A binder for this site on the DUF2442 domain-containing protein from Hyphomicrobiales faces two kinds of chemistry at once. One part of the surface offers leucine, methionine and phenylalanine side chains that can be buried away from water. Beside it, acidic and basic groups lie so close together that a charge placed to pair with one may be repelled by its neighbor. The binder here is an antibody Fv, whose heavy and light loops must span both regions.

Target sequence: MTEIVAIQSAEPVIFGVLKIVWSDGFEGVVDLRPLIAKGEMFEFLRAAPARFATVQREPYGHKIFWLDDQGDEIDFGSSSLRQRAERQAGLLHLAS

Starting Fv: VH: EVQLVQSGAEVKKPGSSVKVSCKASGGTYSFFNVSWVRQAPGQGLEWMGAIITLFDLTNYAQKFQGRVTITADESTSTAYMELSSLRSEDTAVYYCARSNAAKSLKYYWGQGTLVTVSS VL: NFMLTQPHSVSESPGKTVTISCTRSSGNIGDGFVQWYQQRPGSAPTTVIYEDNKRPSGVPDRFSGSIDSSSNSASLTISGLKTEDEADYYCQSSDRRLNIYIFGGGTKLTVL

Predicted structure:
């Protein structure tokens, strides 16, 4: 079951990994490295990893995004990030 | 500019299944989001479900849960929707609406596929 | 989940401005992005507004979208109406609790 949540903050931890706080108080570390490694839309990040830190939050918290070399938004939606964060948190509990 | 082509019209008997395809070309990414939306004659748009290939996620409208299966073939940039246990009220035009993963809410629409269910 | 309510029909003269409303029944309209689709008779829908107020390439700037939290609604505004704008218009948002899309019932725009 998912709640309506907005992203309050998204901070880079290391390349491809964000710490995200949602409006319901949930905090999660989201590992995007597997997605960034294989998606052609992320080539601009692989080529210049420092650009990962330029991530922006859409003002209402619906998504985060980067601007690529063409000025286009490359984005992840709040709900998709939250589902990934919850899956990753569940796997860590099971593994420990 | 993304162009979407759907498979042709089908006439089906009640109780059977239909599988509609939606192939994209031009301006596409390997990862994509596809929603399937149907429109019964004289009616509005009704969302059936979606696939988000980057996250390996599918979501279905409750009404169609258990009867609809949405899949994708990233290598051919093609999505599929299969609806089983067809009934006369499933007669509709079935549309695919696709976005590239990076622009997840900017949808391009296919031409529609008429599926007629009659005895 | 929630419903999106649109007027069944609206009409206006060429050159004038029309606004089509899309009211959300529960929760906040700002909880999810709103899209607007145009469907001419016999044709597939096309996107005229996405993410509340963005226009796809090729959509004239006389089409605009807005959100109003006080009335819990979204609006599509079409200025400088042309006869080719005669179509059905659908709003769409998402129920993020259920990860589903919700469509409004559609509005028939007549340009007379």
């Amino acid at each position: 079951m998912t709640e309506i949540v907005a992203i309050q903050s998204a901070e880079p931890v290391i390349f491809g990994v964000l710490k995200i706080v949602w409006s319901d108080g949930f905090e999660g570390v989201v590992d995007l490295r597997p997605l960034i490694a294989k998606g052609e839309m992320f080539e601009f990040l692989r080529a210049a990893p420092a650009r990962f830190a330029t991530v922006q939050r859409e003002p209402y918290g619906h998504k985060i995004f980067w601007l690529d070399d063409q000025g286009d938004e490359i984005d992840f939606g709040s709900s998709s990030l939250r589902q990934r964060a919850e899956r990753q948190a569940g796997l860590l509990h099971l593994a420990s | 500019e993304v162009q979407l082509v759907q498979s042709g019209a089908e006439v089906k008997k009640p109780g059977s299944s239909v599988k509609v395809s939606c192939k994209a070309s031009g301006g596409t990414y390997s990862f994509f989001n596809v929603s399937w939306v149907r429109q019964a004659p004289g009616q509005g748009l009704e969302w059936m479900g979606a696939i988000i290939t980057l996250f390996d996620l599918t979501n279905y409208a409750q009404k169609f849960q258990g009867r609809v299966t949405i899949t994708a073939d990233e290598s051919t940039s093609t999505a599929y929707m299969e609806l089983s246990s067809l009934r006369s009220e499933d007669t509709a035009v079935y549309y695919c609406a696709r976005s590239n993963a990076a622009k997840s809410l900017k949808y391009y629409w296919g031409q529609g596929t008429l599926v007629t269910v009659s005895s | 989940n929630f419903m999106l309510t649109q007027p069944h029909s609206v009409s206006e003269s060429p050159g004038k401005t029309v606004t089509i409303s899309c009211t959300r029944s529960s929760g906040n309209i700002g909880d999810g992005f709103v899209q607007w689709y145009q469907q001419r008779p016999g044709s597939a829908p096309t996107t005229v507004i996405y993410e509340d107020n963005k226009r796809p390439s090729g959509v004239p700037d006389r089409f605009s979208g807005s959100i109003d939290s006080s009335s819990n609604s979204a609006s599509l505004t079409i200025s400088g109406l042309k006869t080719e704008d005669e179509a059905d218009y659908y709003c769409q948002s998402s129920d993020r609790r259920l990860n589903i899309y919700i469509f409004g019932g559609g509005t028939k725009l007549t340009v007379l």

Every structure and every effect on binding described here is a computed estimate, plausible but unmeasured. Residues are numbered sequentially along each chain, without an antibody numbering scheme. Each variant is built from and compared with the parent sequence, meaning the best design up to that point.

In the starting complex, heavy Y29, S30 and F31 of CDR-H1 lie along target residues K38 to M41, while heavy L54 and F55 of CDR-H2 cover the nonpolar patch around target L35 and F76. CDR-H3 reaches the acidic strand that runs from target D72 to D75. The light chain meets target H62 and K63 and the target's amino terminus.

The first variant combines heavy S104Y with light K54H, and the result is a predicted loss. In the parent sequence, heavy S104 only grazes target D75, while light K54 forms a salt bridge with target E73 and sits near the like charge of target K63. The variant cannot be placed reliably on the target, so its contacts are unknown. A mostly neutral histidine may give up the salt bridge, or tyrosine may be too bulky beside the strand, but the two effects cannot be separated.

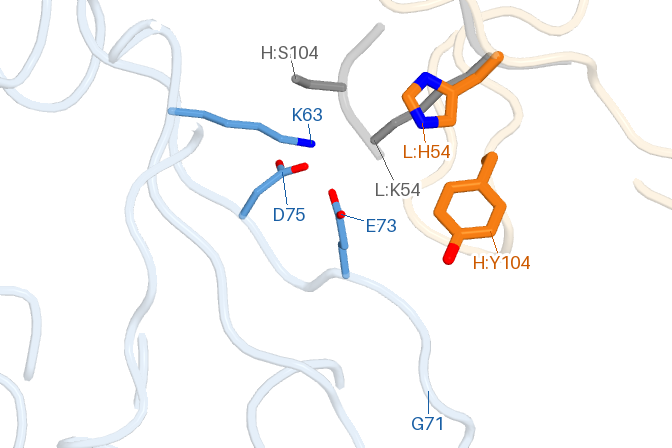
Heavy S104Y and light K54H are overlaid on the parent pose near target K63, E73 and D75, with old side chains in gray, new ones in orange and target residues in blue. These views use one predicted model apiece and draw its polar contacts as dashes; the description keeps to bonds found in a majority of the models.

Light D31I, in CDR-L1, is predicted to diminish binding sharply. The aspartate rests against target I4, and an isoleucine might seem a natural partner for that nonpolar side chain, yet no dependable binding geometry emerges. One inference is that this position needs a compact polar residue, and that a side chain branched next to the backbone disturbs the loop.

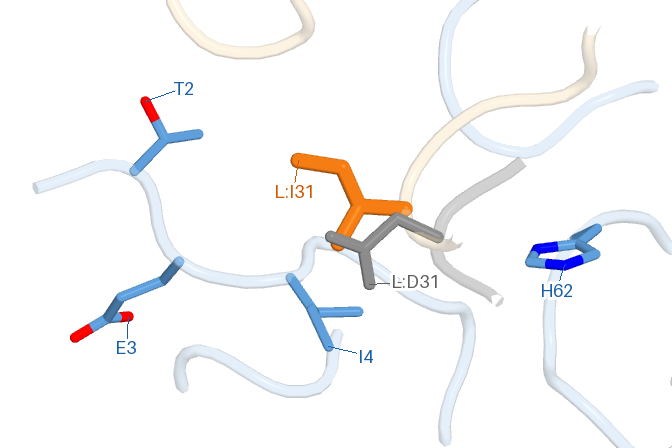
Light D31I is shown with target T2, E3, I4 and H62.

With light R96T, in CDR-L3, predicted binding is essentially unchanged. The arginine lies against target H62 and hydrogen bonds to its backbone. The threonine variant instead makes a backbone hydrogen bond to target S79, so one polar attachment may compensate for the other. The parent sequence keeps its arginine.

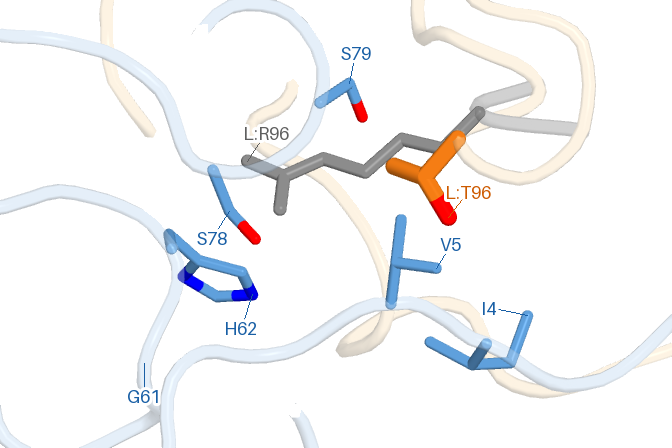
Light R96T is shown among target G61, H62, S78 and S79.

Heavy F55I produces a large predicted loss. The phenylalanine sits among target L35, F76, S80 and R84, where helices and a strand come together, and the isoleucine variant has no trustworthy placement. Since both side chains are hydrophobic, the difference probably lies in shape: a broad, flat ring can reach across a surface that a shorter, branched chain cannot fill.

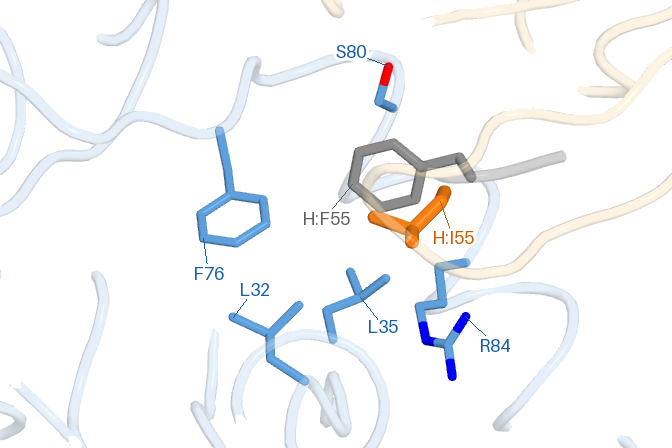
Heavy F55I is shown with target L32, L35, F76, S80 and R84.

Light G30R is predicted to boost binding greatly. Glycine offers only a backbone hydrogen bond to target H62. Arginine preserves that bond and extends to Y60 in the same target loop, both lying against it and hydrogen bonding to it. Arginine suits a tyrosine partner because its long stem and flat guanidinium group can cover the ring while its nitrogens donate hydrogen bonds. The added contact plausibly explains the gain, and light R30 becomes part of the parent sequence.

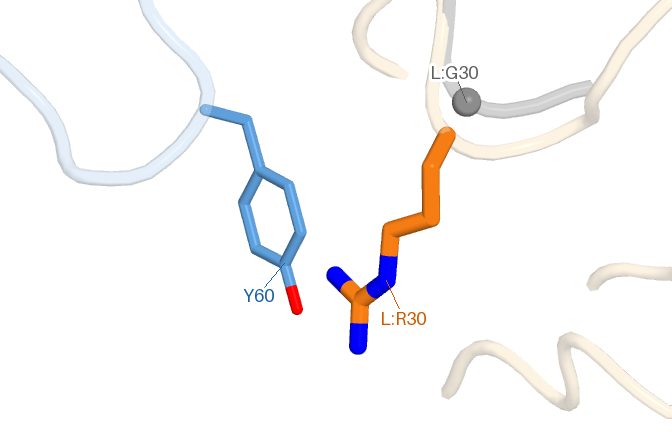
Light G30R is shown beside target Y60.

The variant carrying light E51T, in CDR-L2, underperforms badly in silico. The glutamate forms a salt bridge with target K63 but also lies near the acidic target residues E73 and D75. Threonine would remove the attraction and the repulsion together, and the resulting complex is too uncertain to interpret. The pairing with target K63 appears to be worth more than the neighboring acids cost.

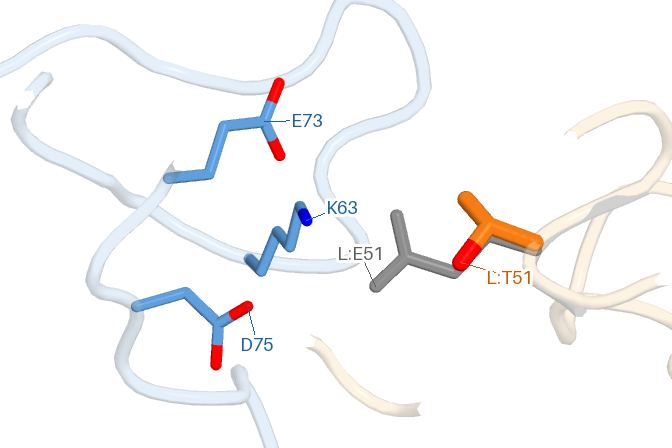
Light E51T is overlaid on the parent pose beside target K63, E73 and D75.

Light R30I brings a large predicted loss. Isoleucine still leans on target Y60 and keeps the backbone hydrogen bond to target H62, and heavy F31 even picks up contact with target M41. What disappears is the hydrogen bond to target Y60. Taken with the glycine comparison, this suggests that covering the tyrosine is insufficient, and that arginine's charged, hydrogen-bonding tip supplies much of its value.

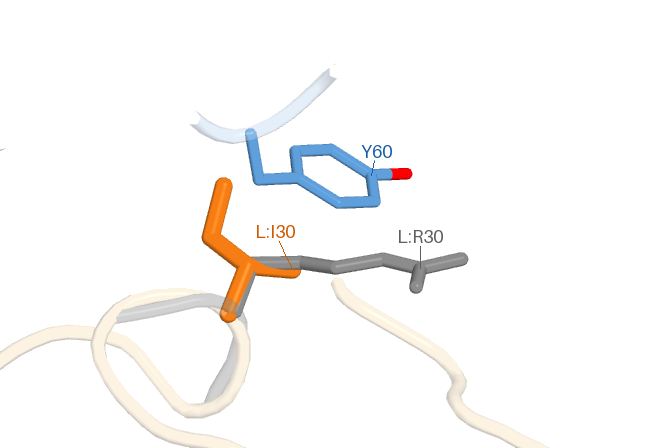
Light R30I is shown next to target Y60.

Light F33Y is predicted to diminish binding substantially. Phenylalanine contacts target E58, H62 and K63, and tyrosine contacts the same residues, so the contacts do not explain the outcome. The added hydroxyl may be awkward to accommodate in this particular arrangement of the interface.

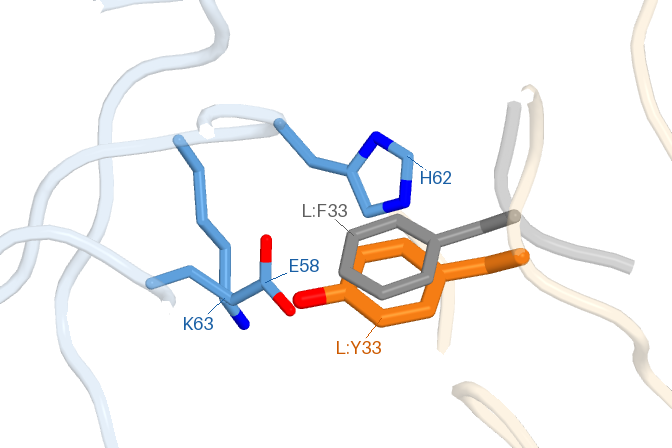
Light F33Y is shown with target E58, H62 and K63.

A large predicted loss follows heavy K103I, in CDR-H3. The lysine forms a salt bridge with target D72, whereas isoleucine merely brushes target E73 and D75. Heavy L57 also loses its contact with target S80. A short hydrocarbon side chain has little to offer a row of carboxylates, so the position probably needs both the reach and the positive charge of lysine.

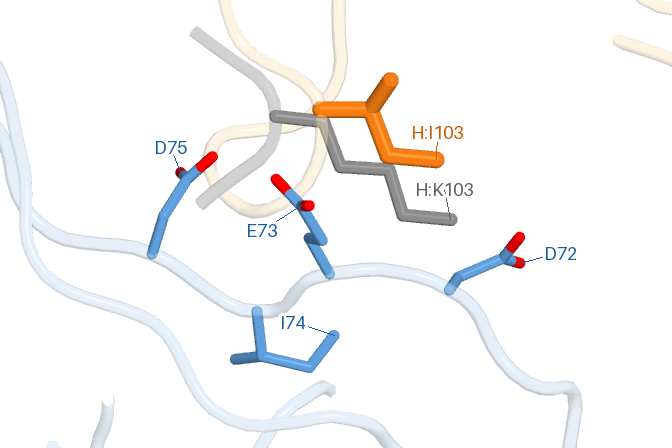
Heavy K103I is shown along target D72, E73, I74 and D75.

Together, light E51K and light R97N underperform by a wide margin in silico. In the parent sequence, light E51 pairs with target K63 and light R97 rests on target E3, but the variant settles into no convincing orientation. A lysine could in principle favor target E73 and D75, although it would also confront target K63. That reading agrees with the light E51T result, but the asparagine may share responsibility.

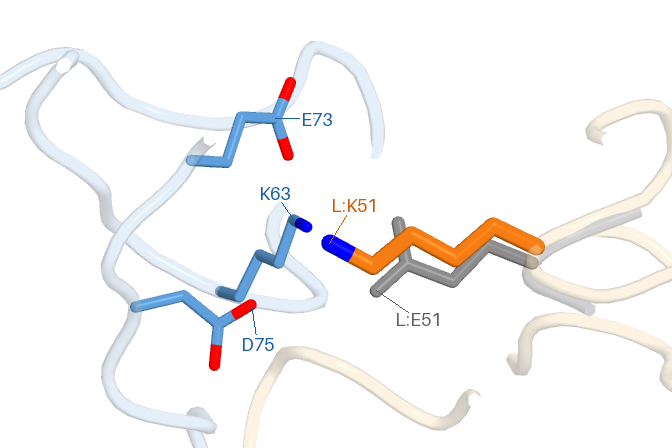
Light E51K is superimposed on the parent pose near target K63, E73 and D75.

Heavy Y29R is predicted to diminish binding severely. The tyrosine lies against target M41, while arginine finds no lasting partner. The adjacent heavy S30 also loses its backbone and side-chain hydrogen bonds to target E40. New contacts from heavy F31 to target M41 and from light R96 to target S78 do not make up the difference. The aromatic ring may both cover the methionine and hold CDR-H1 where the serine can bond.

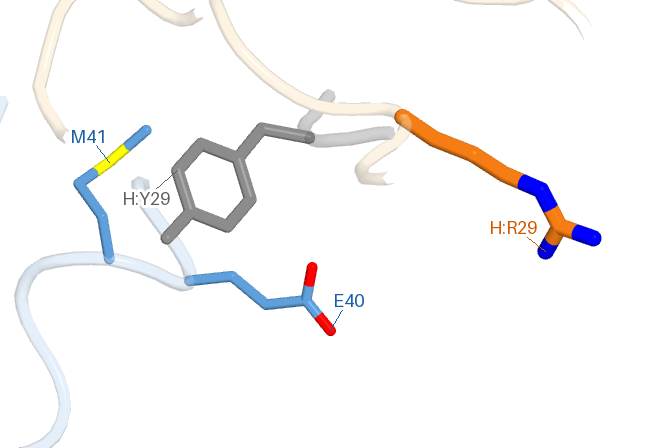
Heavy Y29R is shown beside target E40 and M41.

Heavy L105R gives a predicted gain. The leucine has no persistent contact with the target, and the arginine's only notable interaction is its proximity to target K63, a like charge. These contacts do not account for the improvement. Extra positive charge on CDR-H3 may suit the nearby acidic strand, including target D75, though this is an inference. Heavy R105 joins light R30 in the parent sequence.

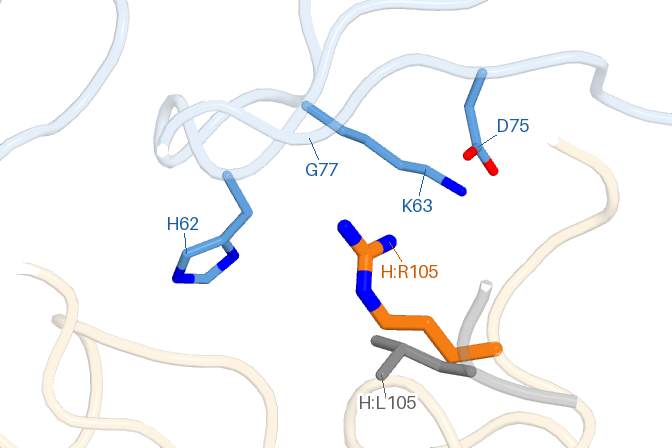
Heavy L105R is shown with target H62, K63, D75 and G77.

The light R96L variant underperforms in silico. In the current parent sequence, the arginine lies against target A6 and H62 and hydrogen bonds to the backbone of target G61. Leucine only skims target V5 and H62, although heavy L54 gains contact with target F76. Threonine, tolerated here in the starting sequence, comes with a replacement hydrogen bond and leucine does not. A polar attachment may therefore matter more than arginine itself.

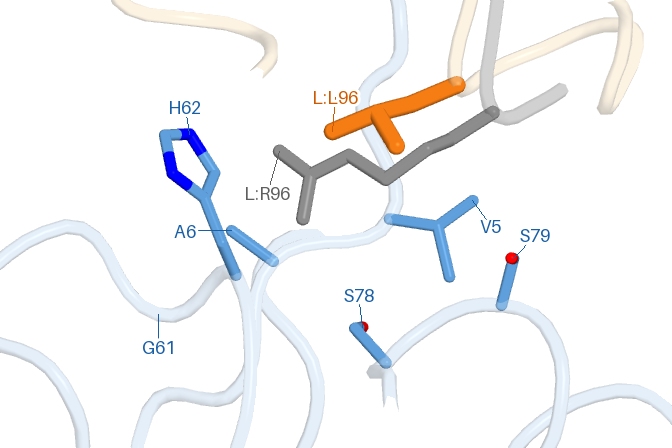
Light R96L is shown among target V5, A6, G61 and H62.

Pairing heavy A101L with light R97L leads to a large predicted loss. Heavy L101 turns a glancing contact with target M41 into real packing. Light L97, however, scarcely reaches target T2 and E3, where the arginine touches both and hydrogen bonds to the E3 backbone. Elsewhere, heavy L54 trades target F42 for F76 and heavy R105 gains a salt bridge with target D72, while heavy L57 leaves target S80 and heavy A102 loses its backbone-to-backbone hydrogen bond with target D75. The lost hydrogen bonds may outweigh the added packing, but neither change can be blamed alone.

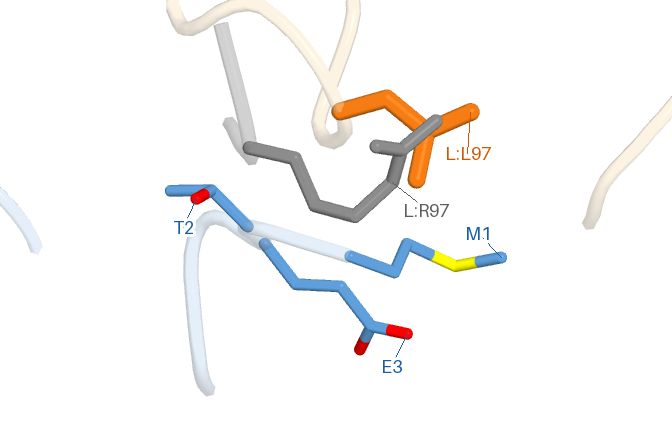
Light R97L is shown near target M1, T2 and E3, with the parent binder overlaid on the variant's pose.

Light D31N combined with light F33Y outperforms the parent sequence in silico. Asparagine keeps the aspartate's contact with target I4, while tyrosine retains target H62 but lacks the phenylalanine's contacts with target E58 and K63. Heavy A102 now touches target M41, and light R30 loses its backbone hydrogen bond to target H62. This exchange offers no obvious reason for the gain.

Light F33Y alone is strongly unfavorable in the earlier parent sequence, so its effect may depend on its surroundings. Asparagine, which removes a charge while staying small and polar, might let CDR-L1 settle differently. It is not tested alone, however, and heavy R105 is now present too. Both light changes are carried forward as a pair.

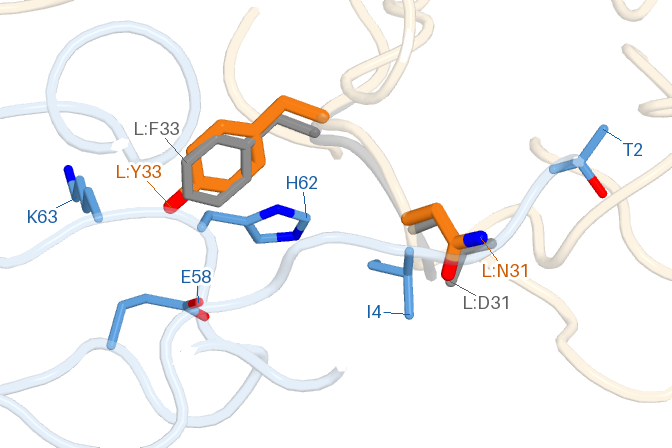
Light D31N and light F33Y are shown with target T2, I4, E58, H62 and K63.

Light S26L leaves predicted binding about where it is. Neither serine nor leucine makes sustained contact with the target, which probably explains the tolerance. Heavy A102 gains contact with target F42 and light R96 a hydrogen bond to the backbone of target V5, without a clear net effect. The serine stays.

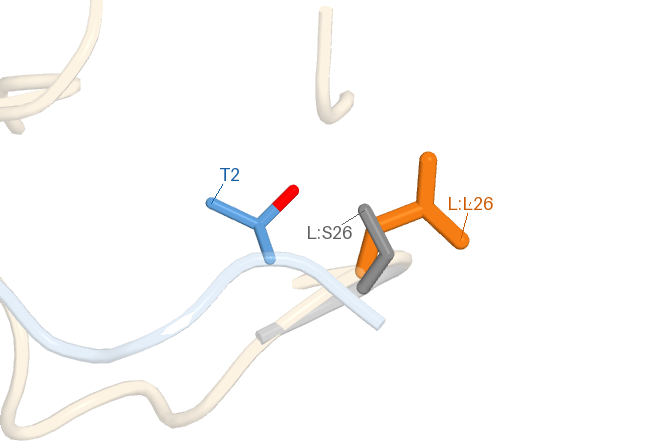
Light S26L is shown with target T2.

For heavy D56Q, the outcome is a large predicted loss. Both side chains make only marginal contact with target R87, but other positions shift: heavy L54 loses target K38, heavy F55 loses target L32, and heavy A102 loses target M41. Hydrogen bonds return between light R30 and target H62 and between light R96 and target G61, without rescuing the variant. The aspartate may help shape CDR-H2 for its hydrophobic neighbors, or contribute a longer-range attraction to target R87.

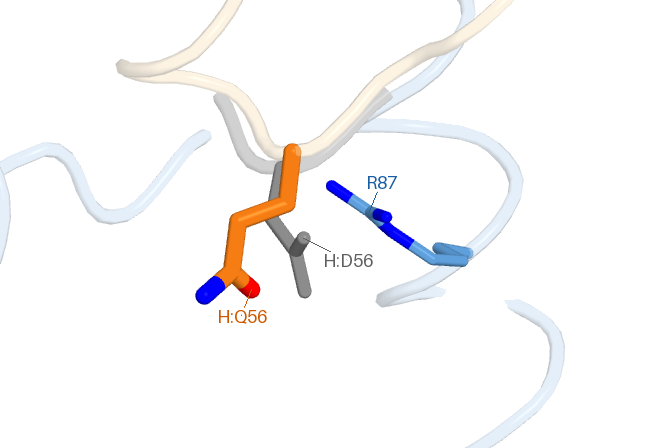
Heavy D56Q is shown beside target R87.

The best design overall carries heavy L105R with light G30R, D31N and F33Y. It far outperforms the starting Fv in silico, and its interface is predicted with confidence.

Final Fv: VH: EVQLVQSGAEVKKPGSSVKVSCKASGGTYSFFNVSWVRQAPGQGLEWMGAIITLFDLTNYAQKFQGRVTITADESTSTAYMELSSLRSEDTAVYYCARSNAAKSRKYYWGQGTLVTVSS VL: NFMLTQPHSVSESPGKTVTISCTRSSGNIRNGYVQWYQQRPGSAPTTVIYEDNKRPSGVPDRFSGSIDSSSNSASLTISGLKTEDEADYYCQSSDRRLNIYIFGGGTKLTVL

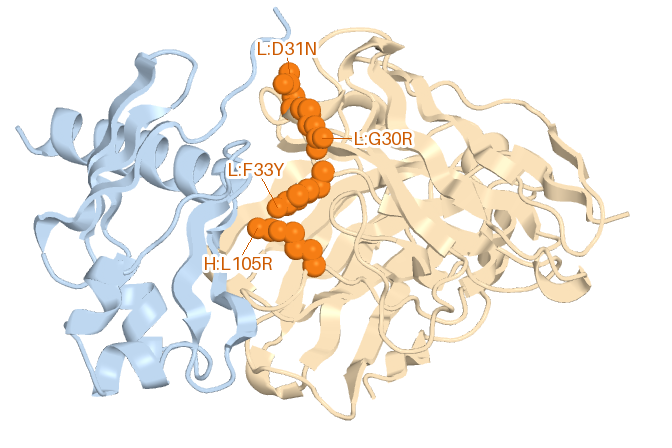
The whole final complex is shown with the target in pale blue, the binder in pale orange and the side chains that differ from the start as orange spheres.

The predictions favor a binder that meets the nonpolar part of this target with aromatic rings. Heavy F55 lies among target L32, L35, F76 and L81, flanked by heavy L54 and L57 and apparently supported by heavy D56. Heavy Y29 covers target M41 while heavy S30 hydrogen bonds to target E40. Along the acidic strand, long basic side chains are preferred. In the final model, heavy K103 pairs with target D68 and D72, and heavy R105 with target D75, whose backbone also bonds to that of heavy A102.

On the light chain, the predictions favor an acid at position 51 for target K63, an arginine at position 30 for target Y60, and a polar residue at position 96 near target H62. Light N31 and Y33, against target I4 and H62 respectively, are best taken together. The changes to avoid are those that remove the heavy-chain rings at positions 29 and 55, neutralize light E51 or heavy D56, or put purely aliphatic side chains at the polar contact positions, namely light 30, 31 and 96 and heavy 103.